The target is a bacterial cysteine hydrolase.

Target sequence: MEIEKNSALLVIDIQQEDFLLKGLKVDTLYLIGGLTDVCIHYTAVDAHQHDYHLRVVTDAVAGSSEEAHRYALKAIQYLQRDALITVKDVEDE

Starting nanobody, numbered sequentially along the chain: QVQLQESGGGLVQAGGSLRLSCAASGRTSSTKVMGWFRQAPGKEREFVATVVLSFGLEVYADFVKGRFTLSRDNAKNMVYLQMNSLKPEDTAVYYCGANLRYIITTPYENYDYWGQGTQVTVSS

Modelled complex:
């Protein structure tokens, strides 16, 4: 997959080490891993509050259930209209 | 501590190919991301491509446009960069970089370890 300049890609694991977003010196964060409704959602909210452009790779995240996954993605999209992408969308950017 | 050693650089004509290798040694089990940056004369070190070692997820800069392919051999602690369709603007010192966290960044300053680089020169 391809990413934009001034970007970071974060692989979120449910056994979680907290990522400190300050000091990465990027404006755009790509999020993959899990869980969509727990650590992905938490990281997305925190990143949004720090004015990062979000890129949640929807076919590279997994939720605790299908419903929880869809709800979390909807909540993230309400934070930033263009946040939801796929692996193909990253390749076309 | 992790040590990185690049090899495979050299002189090649435009349109040619080279394969770069990066060997990791030391406490390699803690390394999560490995890959390649490059530095042309008078420019900053720029992101080329990296891989998440455990998952095999390969991430490329947009200028690569399918010309370069990463691969890995976790048993040998090796990462490779196959460079095809080389252009004169690909001339640079290519550096292997590694990260102990599951983070890929385009700025080079966020990586924990670096090799000493291998020169790639593409003539017209």
């Amino acid at each position: 997959m391809e990413i934009e300049k001034n970007s970071a890609l974060l692989v979120i694991d449910i056994q979680q080490e907290d990522f400190l977003l300050k000091g990465l010196k990027v404006d755009t964060l790509y999020l993959i891993g899990g869980l969509t409704d727990v650590c992905i959602h938490y990281t997305a909210v925190d990143a949004h509050q720090h004015d990062y452009h979000l890129r949640v790779v929807t076919d590279a995240v997994a939720g605790s259930s299908e419903e929880a996954h869809r709800y979390a993605l909807k909540a993230i999209q309400y934070l930033q209209r263009d946040a939801l992408i796929t692996v193909k969308d990253v390749e076309d950017e | 501590q992790v040590q990185l050693q690049e090899s495979g650089g050299g002189l090649v004509q435009a349109g040619g190919s080279l394969r770069l290798s990066c060997a990791a040694s030391g406490r390699t089990s803690s390394t999560k991301v490995m890959g390649w940056f490059r530095q042309a004369p008078g420019k900053e070190r720029e992101f080329v491509a990296t891989v998440v070692l455990s998952f095999g997820l390969e991430v490329y800069a947009d200028f690569v446009k399918g010309r370069f392919t990463l691969s890995r051999d976790n048993a040998k602690n090796m990462v490779y960069l196959q460079m095809n369709s080389l252009k004169p603007e690909d001339t640079a010192v290519y550096y292997c970089g590694a990260n102990l966290r599951y983070i890929i960044t385009t700025p080079y300053e966020n990586y924990d370890y670096w090799g000493q680089g291998t020169q790639v020169t593409v003539s017209s």

All structures and outcomes here are computed predictions, not experimental measurements.

The first variant, I103→Q in the binder's CDR3, ranks far lower than the starting design. The isoleucine sits against the target's A8, L10 and L24, all nonpolar, and with glutamine the complex can no longer be modelled reliably. A polar amide probably makes a poor fit among side chains that cannot hydrogen-bond to it.

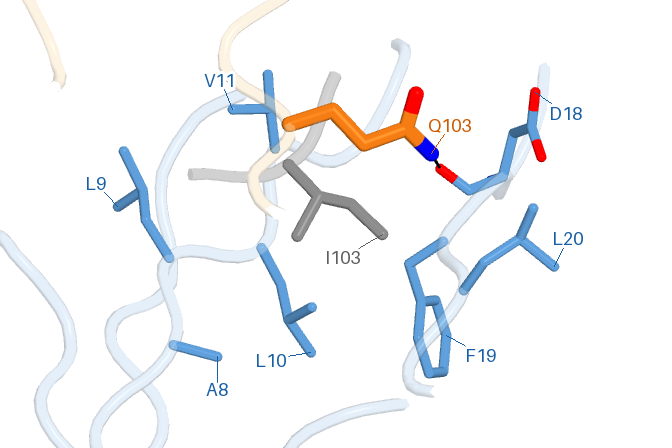
I103→Q near the target's A8, L10 and F19, with the old side chain in gray, the new one in orange and target residues in blue. Here and below, any dashes link polar atoms that lie close in one sampled model; the text follows the consensus of the predictions, so the two can differ.

Further along CDR3, T105→N is expected to give a much weaker binder. Threonine rests against A8 in the target's strand, while the asparagine variant has no dependable placement on the target. The larger, more polar side chain may be hard to accommodate so close to the strand.

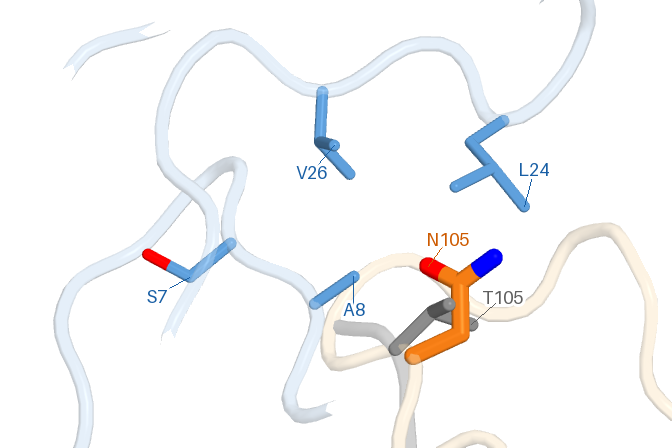
T105→N laid onto the earlier design's pose, with the target's S7, A8, L24 and V26.

The substitution I103→T yields a poorer predicted binder. Threonine still touches the target's L10 but loses A8 and L24. Elsewhere, binder framework residue Y60 loses its backbone hydrogen bond to the target's I3, and the binder's D62 comes near the target's E2, also negatively charged. Threonine seems too short and polar to cover this hydrophobic patch.

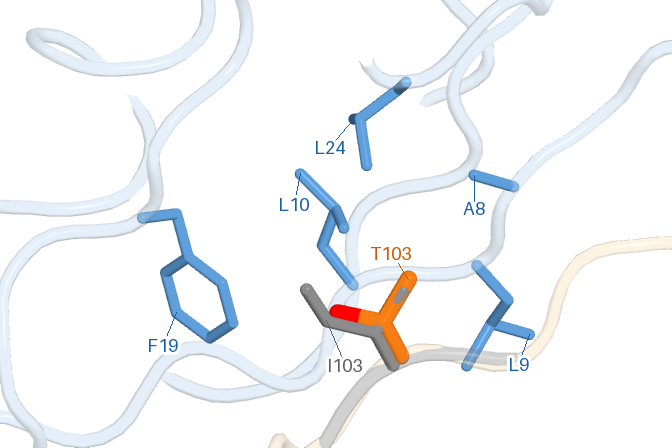
I103→T beside the target's A8, L10 and L24.

In CDR2, V59→L ranks lower than the starting design. Valine contacts the target's I3, and leucine keeps that contact while also reaching M1 and L9, so touching more residues does not guarantee a better result. The binder's D62 again approaches the target's E2, which may mean that the extra bulk shifts the fit unfavorably.

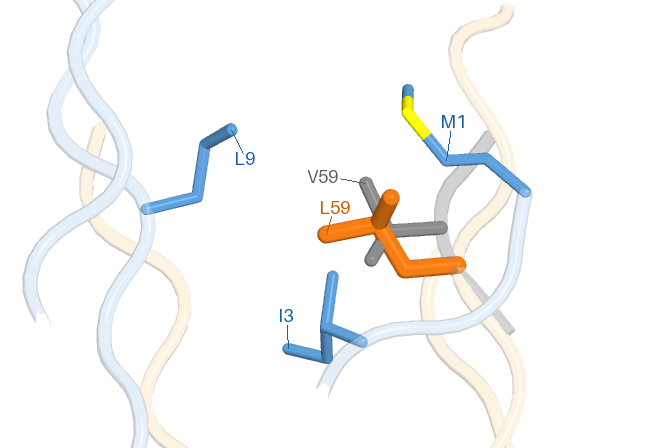
V59→L with the target's M1, I3 and L9.

Back in CDR3, I104→W is predicted to be very harmful. Isoleucine pairs its backbone with the target's L9, as neighboring strands do in a β-sheet, and lays its side chain against the same residue. With tryptophan, no trustworthy complex emerges. The large ring system may simply not fit while the backbones stay paired.

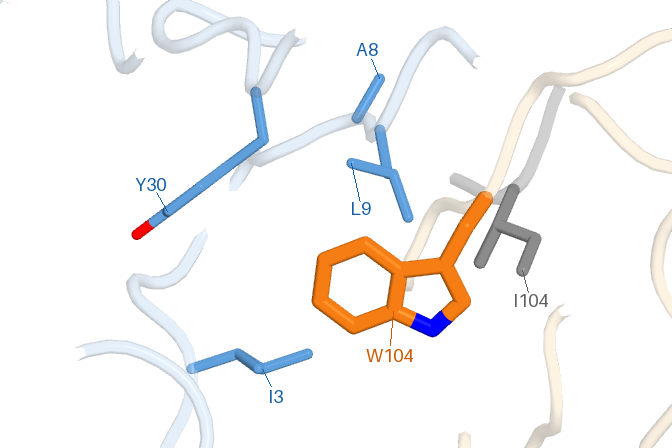
I104→W alongside the target's I3, A8, L9 and Y30.

The variant with T106→G in CDR3 is a far poorer predicted binder. Threonine lies against the target's I3 and K5, hydrogen-bonds to the backbone of N6 and S7, and pairs its own backbone with S7. The glycine variant finds no convincing binding position. Removing the side chain and making the loop more flexible probably loosens this end of the paired strand.

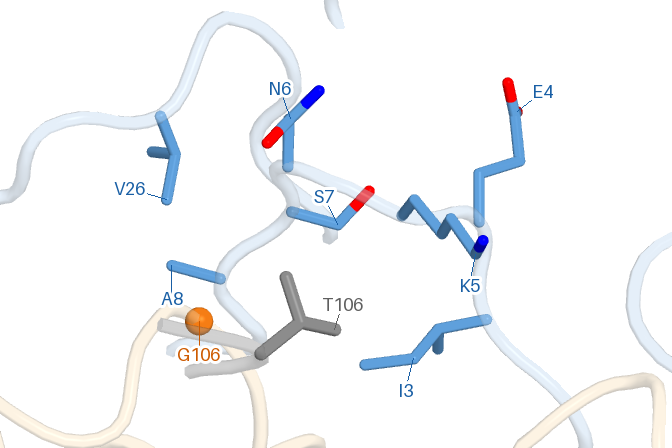
T106→G laid onto the earlier design's pose, with target residues I3 through A8 and V26.

Y102→L, also in CDR3, ranks about level with the starting design and is not adopted. Tyrosine both pairs with the backbone of the target's V11 and leans against that residue. Leucine keeps only the backbone hydrogen bond, which suggests that the aromatic ring contributes little here.

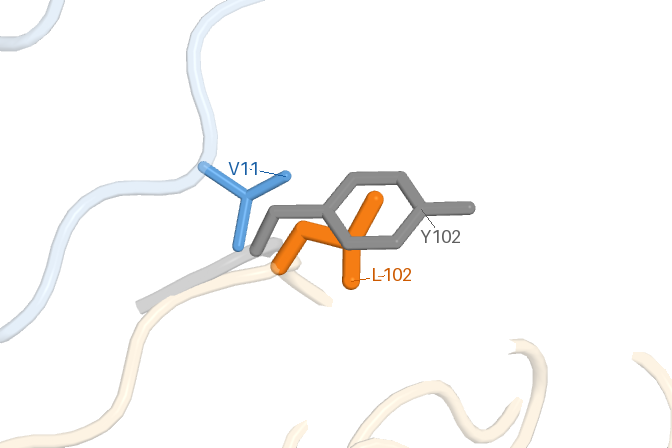
Y102→L next to the target's V11.

With V59→Q in CDR2, the design is expected to be a much weaker binder. Valine's nonpolar contact with the target's I3 gives way to a complex too uncertain to interpret. Glutamine is both longer and more polar, and either property could be a liability in this spot.

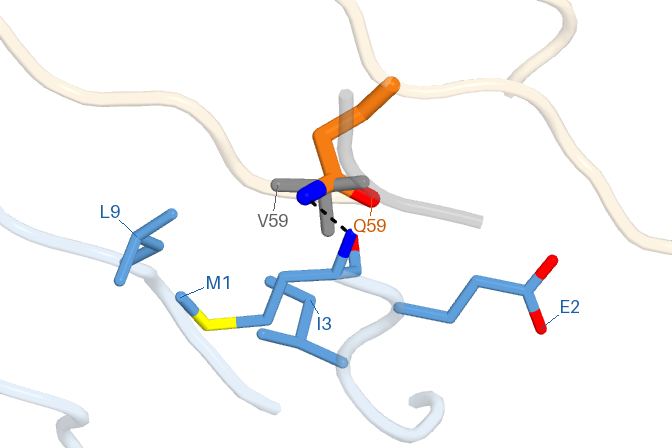
V59→Q near the target's M1, E2, I3 and L9.

At the same position, V59→F ranks far below the starting design. The prediction again fails to settle on a complex, even though phenylalanine is hydrophobic like the target's I3. Taken with leucine and glutamine, this points to limited room, since each of these side chains is larger than valine and each fares worse.

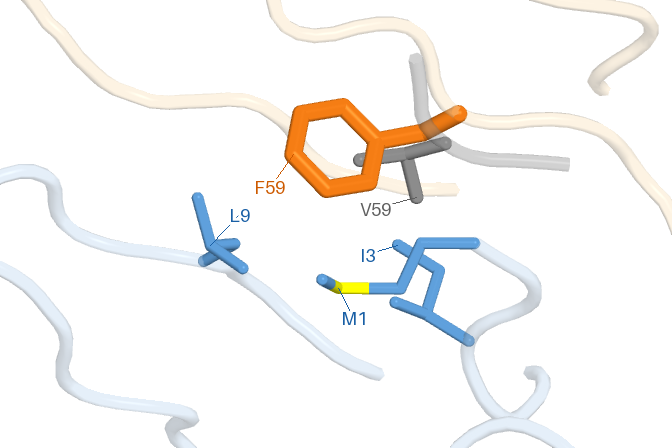
V59→F among the target's M1, I3 and L9.

The CDR3 substitution P107→F is predicted to be harmful. Proline sits against V26 in a target loop, whereas phenylalanine leaves V26 and contacts K25. The variant gives up a compact hydrophobic contact, and it may also miss the way proline's ring stiffens the backbone.

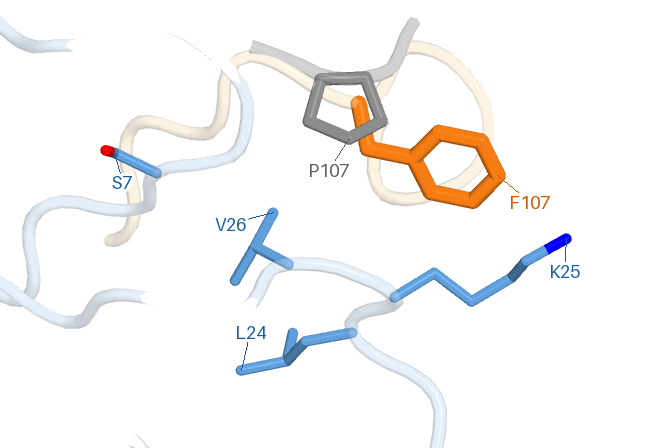
P107→F by the target's L24, K25 and V26.

I103→F makes a much poorer predicted binder. In place of isoleucine's contacts with the target's A8, L10 and L24, there is no reliable arrangement of the two chains. Being nonpolar is apparently not enough at this position, and a broad, rigid ring may be the wrong shape for the space.

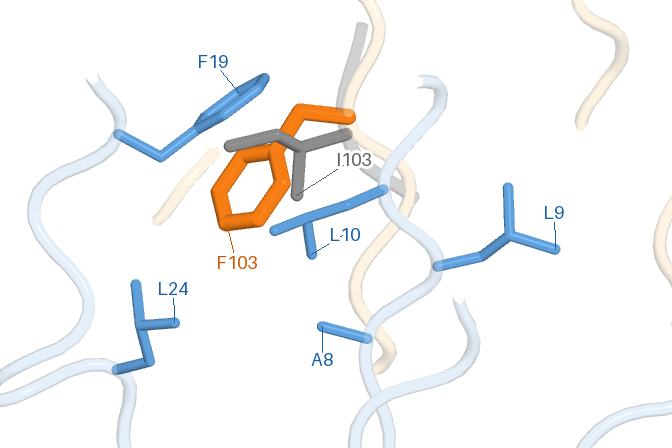
I103→F with the target's A8, L10, F19 and L24.

Y102→Q is expected to give a stronger binder, and this variant becomes the best design so far. Glutamine preserves tyrosine's backbone pairing and contact with the target's V11, and adds a side-chain hydrogen bond to the V11 backbone. That bond, which leucine cannot make, is a plausible source of the gain. The fit also adjusts elsewhere: the binder's V59 reaches the target's M1 and its P107 reaches N6, while its Y60 loses the backbone bond to I3.

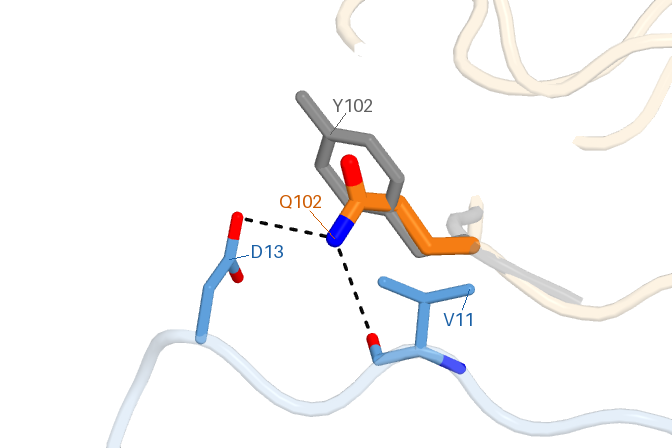
Y102→Q beside the target's V11 and D13.

From that design, Q102→V ranks far lower. Valine still touches the target's V11, but both the side-chain hydrogen bond and the backbone pairing disappear. The binder's L57 also loses the target's M1, although its I103 picks up L24. Tyrosine, leucine and glutamine all keep the backbone pairing, so its loss likely accounts for much of the drop.

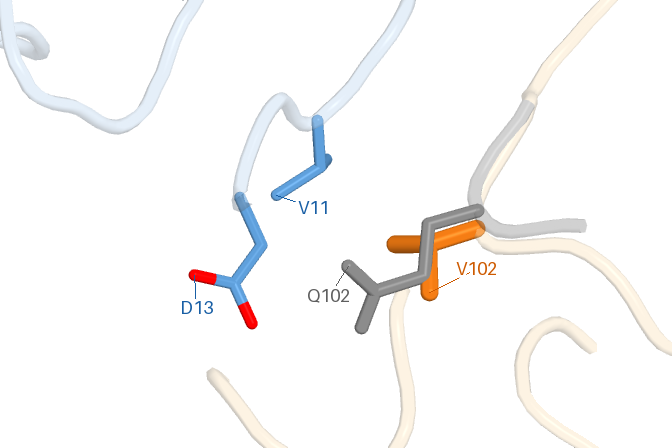
Q102→V with the target's V11 and D13.

With Q102 retained, the CDR3 substitution R101→V is predicted to be helpful and is carried forward. Arginine lies against the target's F19, while valine has no consistent target contact in this variant. The binder's T105 gains a contact with the target's V26. These changes do not clearly explain the result, though removing a long, charged side chain from beside a nonpolar residue may help.

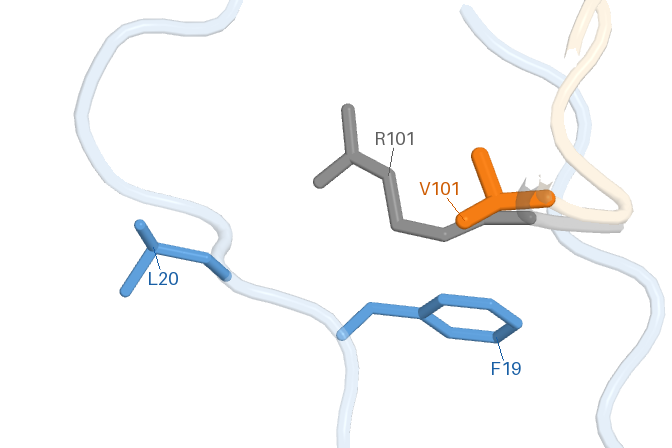
R101→V near the target's F19 and L20.

Added to V101 and Q102, I103→M gives a better predicted binder and becomes the best design so far. In this background isoleucine touches only the target's L10, whereas methionine spans A8, L10 and L24. The binder's N110 loses its own contact with L24. Methionine plausibly suits the patch because it is nonpolar, unlike glutamine, longer than threonine and more flexible than phenylalanine.

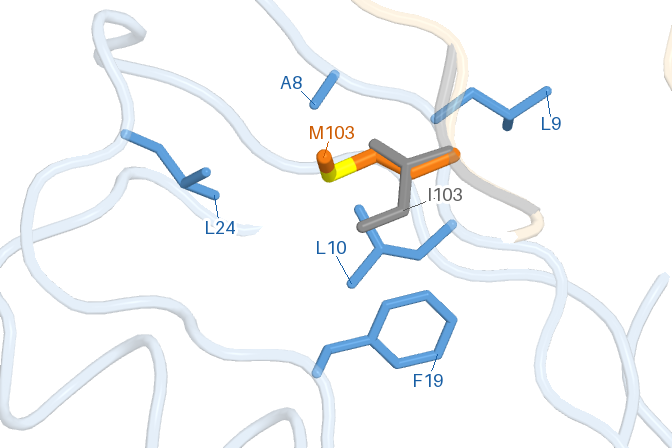
I103→M with the target's A8, L10, F19 and L24.

The variant with P107→T ranks lower than the best design so far. Proline now touches the target's N6 and V26, and threonine keeps only V26. The binder's N110 gains a contact with the target's L24 and a hydrogen bond to its backbone, but these do not make up the difference. As with phenylalanine, the loss of proline's shape and rigidity may be the cost.

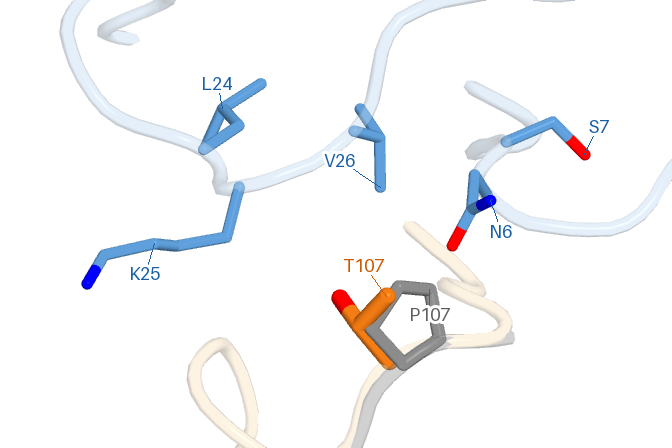
P107→T beside the target's N6, K25 and V26.

N110→H, in CDR3, is expected to make a much weaker binder. Asparagine hydrogen-bonds to the backbone of the target's K25, while histidine bonds to the backbone of L24 and rests against that residue.

The effects spread across the interface. The binder's F47 and V52 gain contacts with the target's I3 and V11, respectively, its Y60 pairs with I3 again, and its D62 moves away from the target's E2. However, the binder's V59 loses the target's M1, and its Q102 loses the side-chain bond to V11. The bulkier ring may shift the whole fit at the expense of that bond, though so many changes leave the cause uncertain.

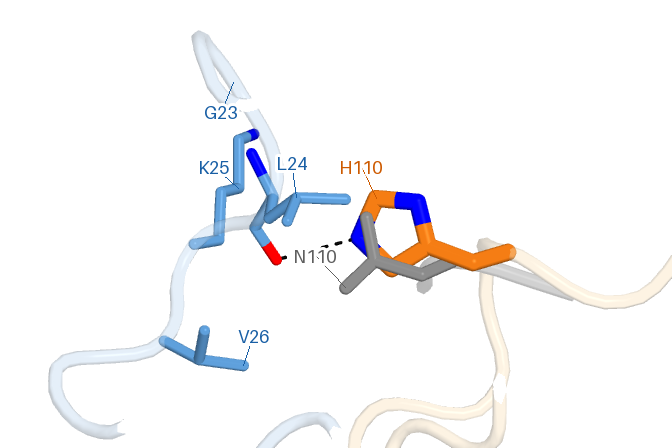
N110→H along target residues G23 to V26.

T105→S is predicted to be harmless but no improvement, so threonine stays. Where threonine sits against the target's A8, serine only grazes S7, A8 and V26, and the binder's N110 gains a contact with the target's K25. Set against the asparagine result, this suggests that staying small matters more here than threonine's methyl group does.

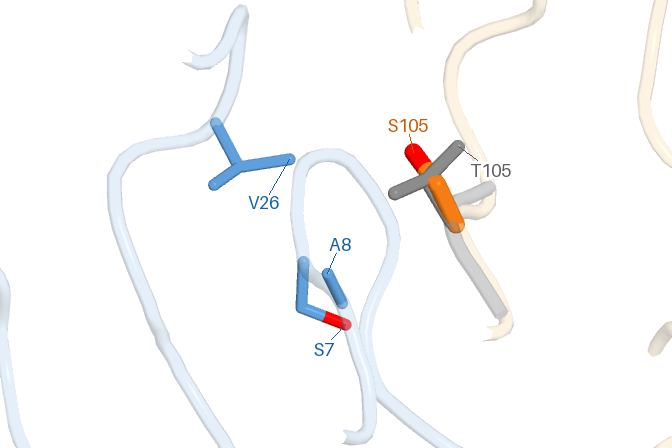
T105→S near the target's S7, A8 and V26.

The best design overall carries R101→V, Y102→Q and I103→M. It ranks far higher than the starting nanobody, and its interface is predicted with confidence.

Final sequence: QVQLQESGGGLVQAGGSLRLSCAASGRTSSTKVMGWFRQAPGKEREFVATVVLSFGLEVYADFVKGRFTLSRDNAKNMVYLQMNSLKPEDTAVYYCGANLVQMITTPYENYDYWGQGTQVTVSS

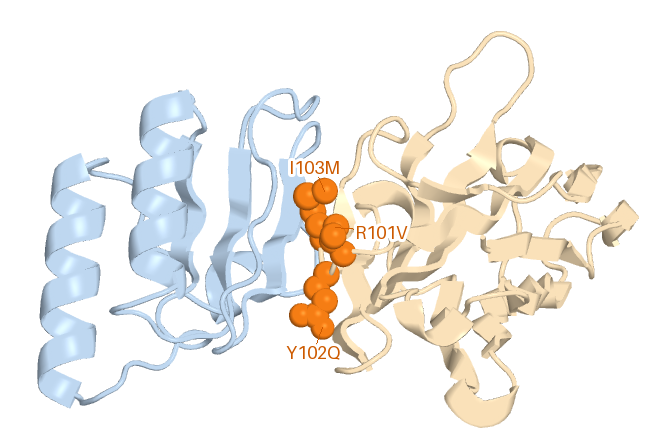
The final complex, with the target in pale blue, the binder in pale orange and the side chains that differ from the start as orange spheres.

For this target, the predictions favor a CDR3 that runs along the strand from S7 to V11, with binder positions 102, 104 and 106 pairing their backbones with the target's V11, L9 and S7, respectively. Glutamine does best at 102, where its side chain also bonds to the target backbone. Position 103 favors a long, flexible, nonpolar side chain such as methionine to cover the target's A8, L10 and L24. Isoleucine suits 104, a small threonine or serine suits 105, and threonine at 106 adds hydrogen bonds to the target backbone at N6 and S7.

On either side of this stretch, the predictions prefer valine to arginine at binder position 101, which does touch the target's F19 in the final model. They also favor proline at 107, against the target's N6 and V26, and asparagine at 110, bonded to the target's K25 backbone. In CDR2, a compact valine at 59 fits against the target's M1 and I3. The binder's F55 and L57 add nonpolar contacts, and its E58 and framework Y60 bond to the target's M1 backbone, though none of these was varied.

The choices predicted to weaken binding are larger side chains at binder position 59, polar or aromatic ones at 103, valine at 102, tryptophan at 104, asparagine at 105, glycine at 106, phenylalanine or threonine at 107, and histidine at 110. Overall, the predictions favor side chains that fit the available space and leave the backbone pairing of CDR3 intact.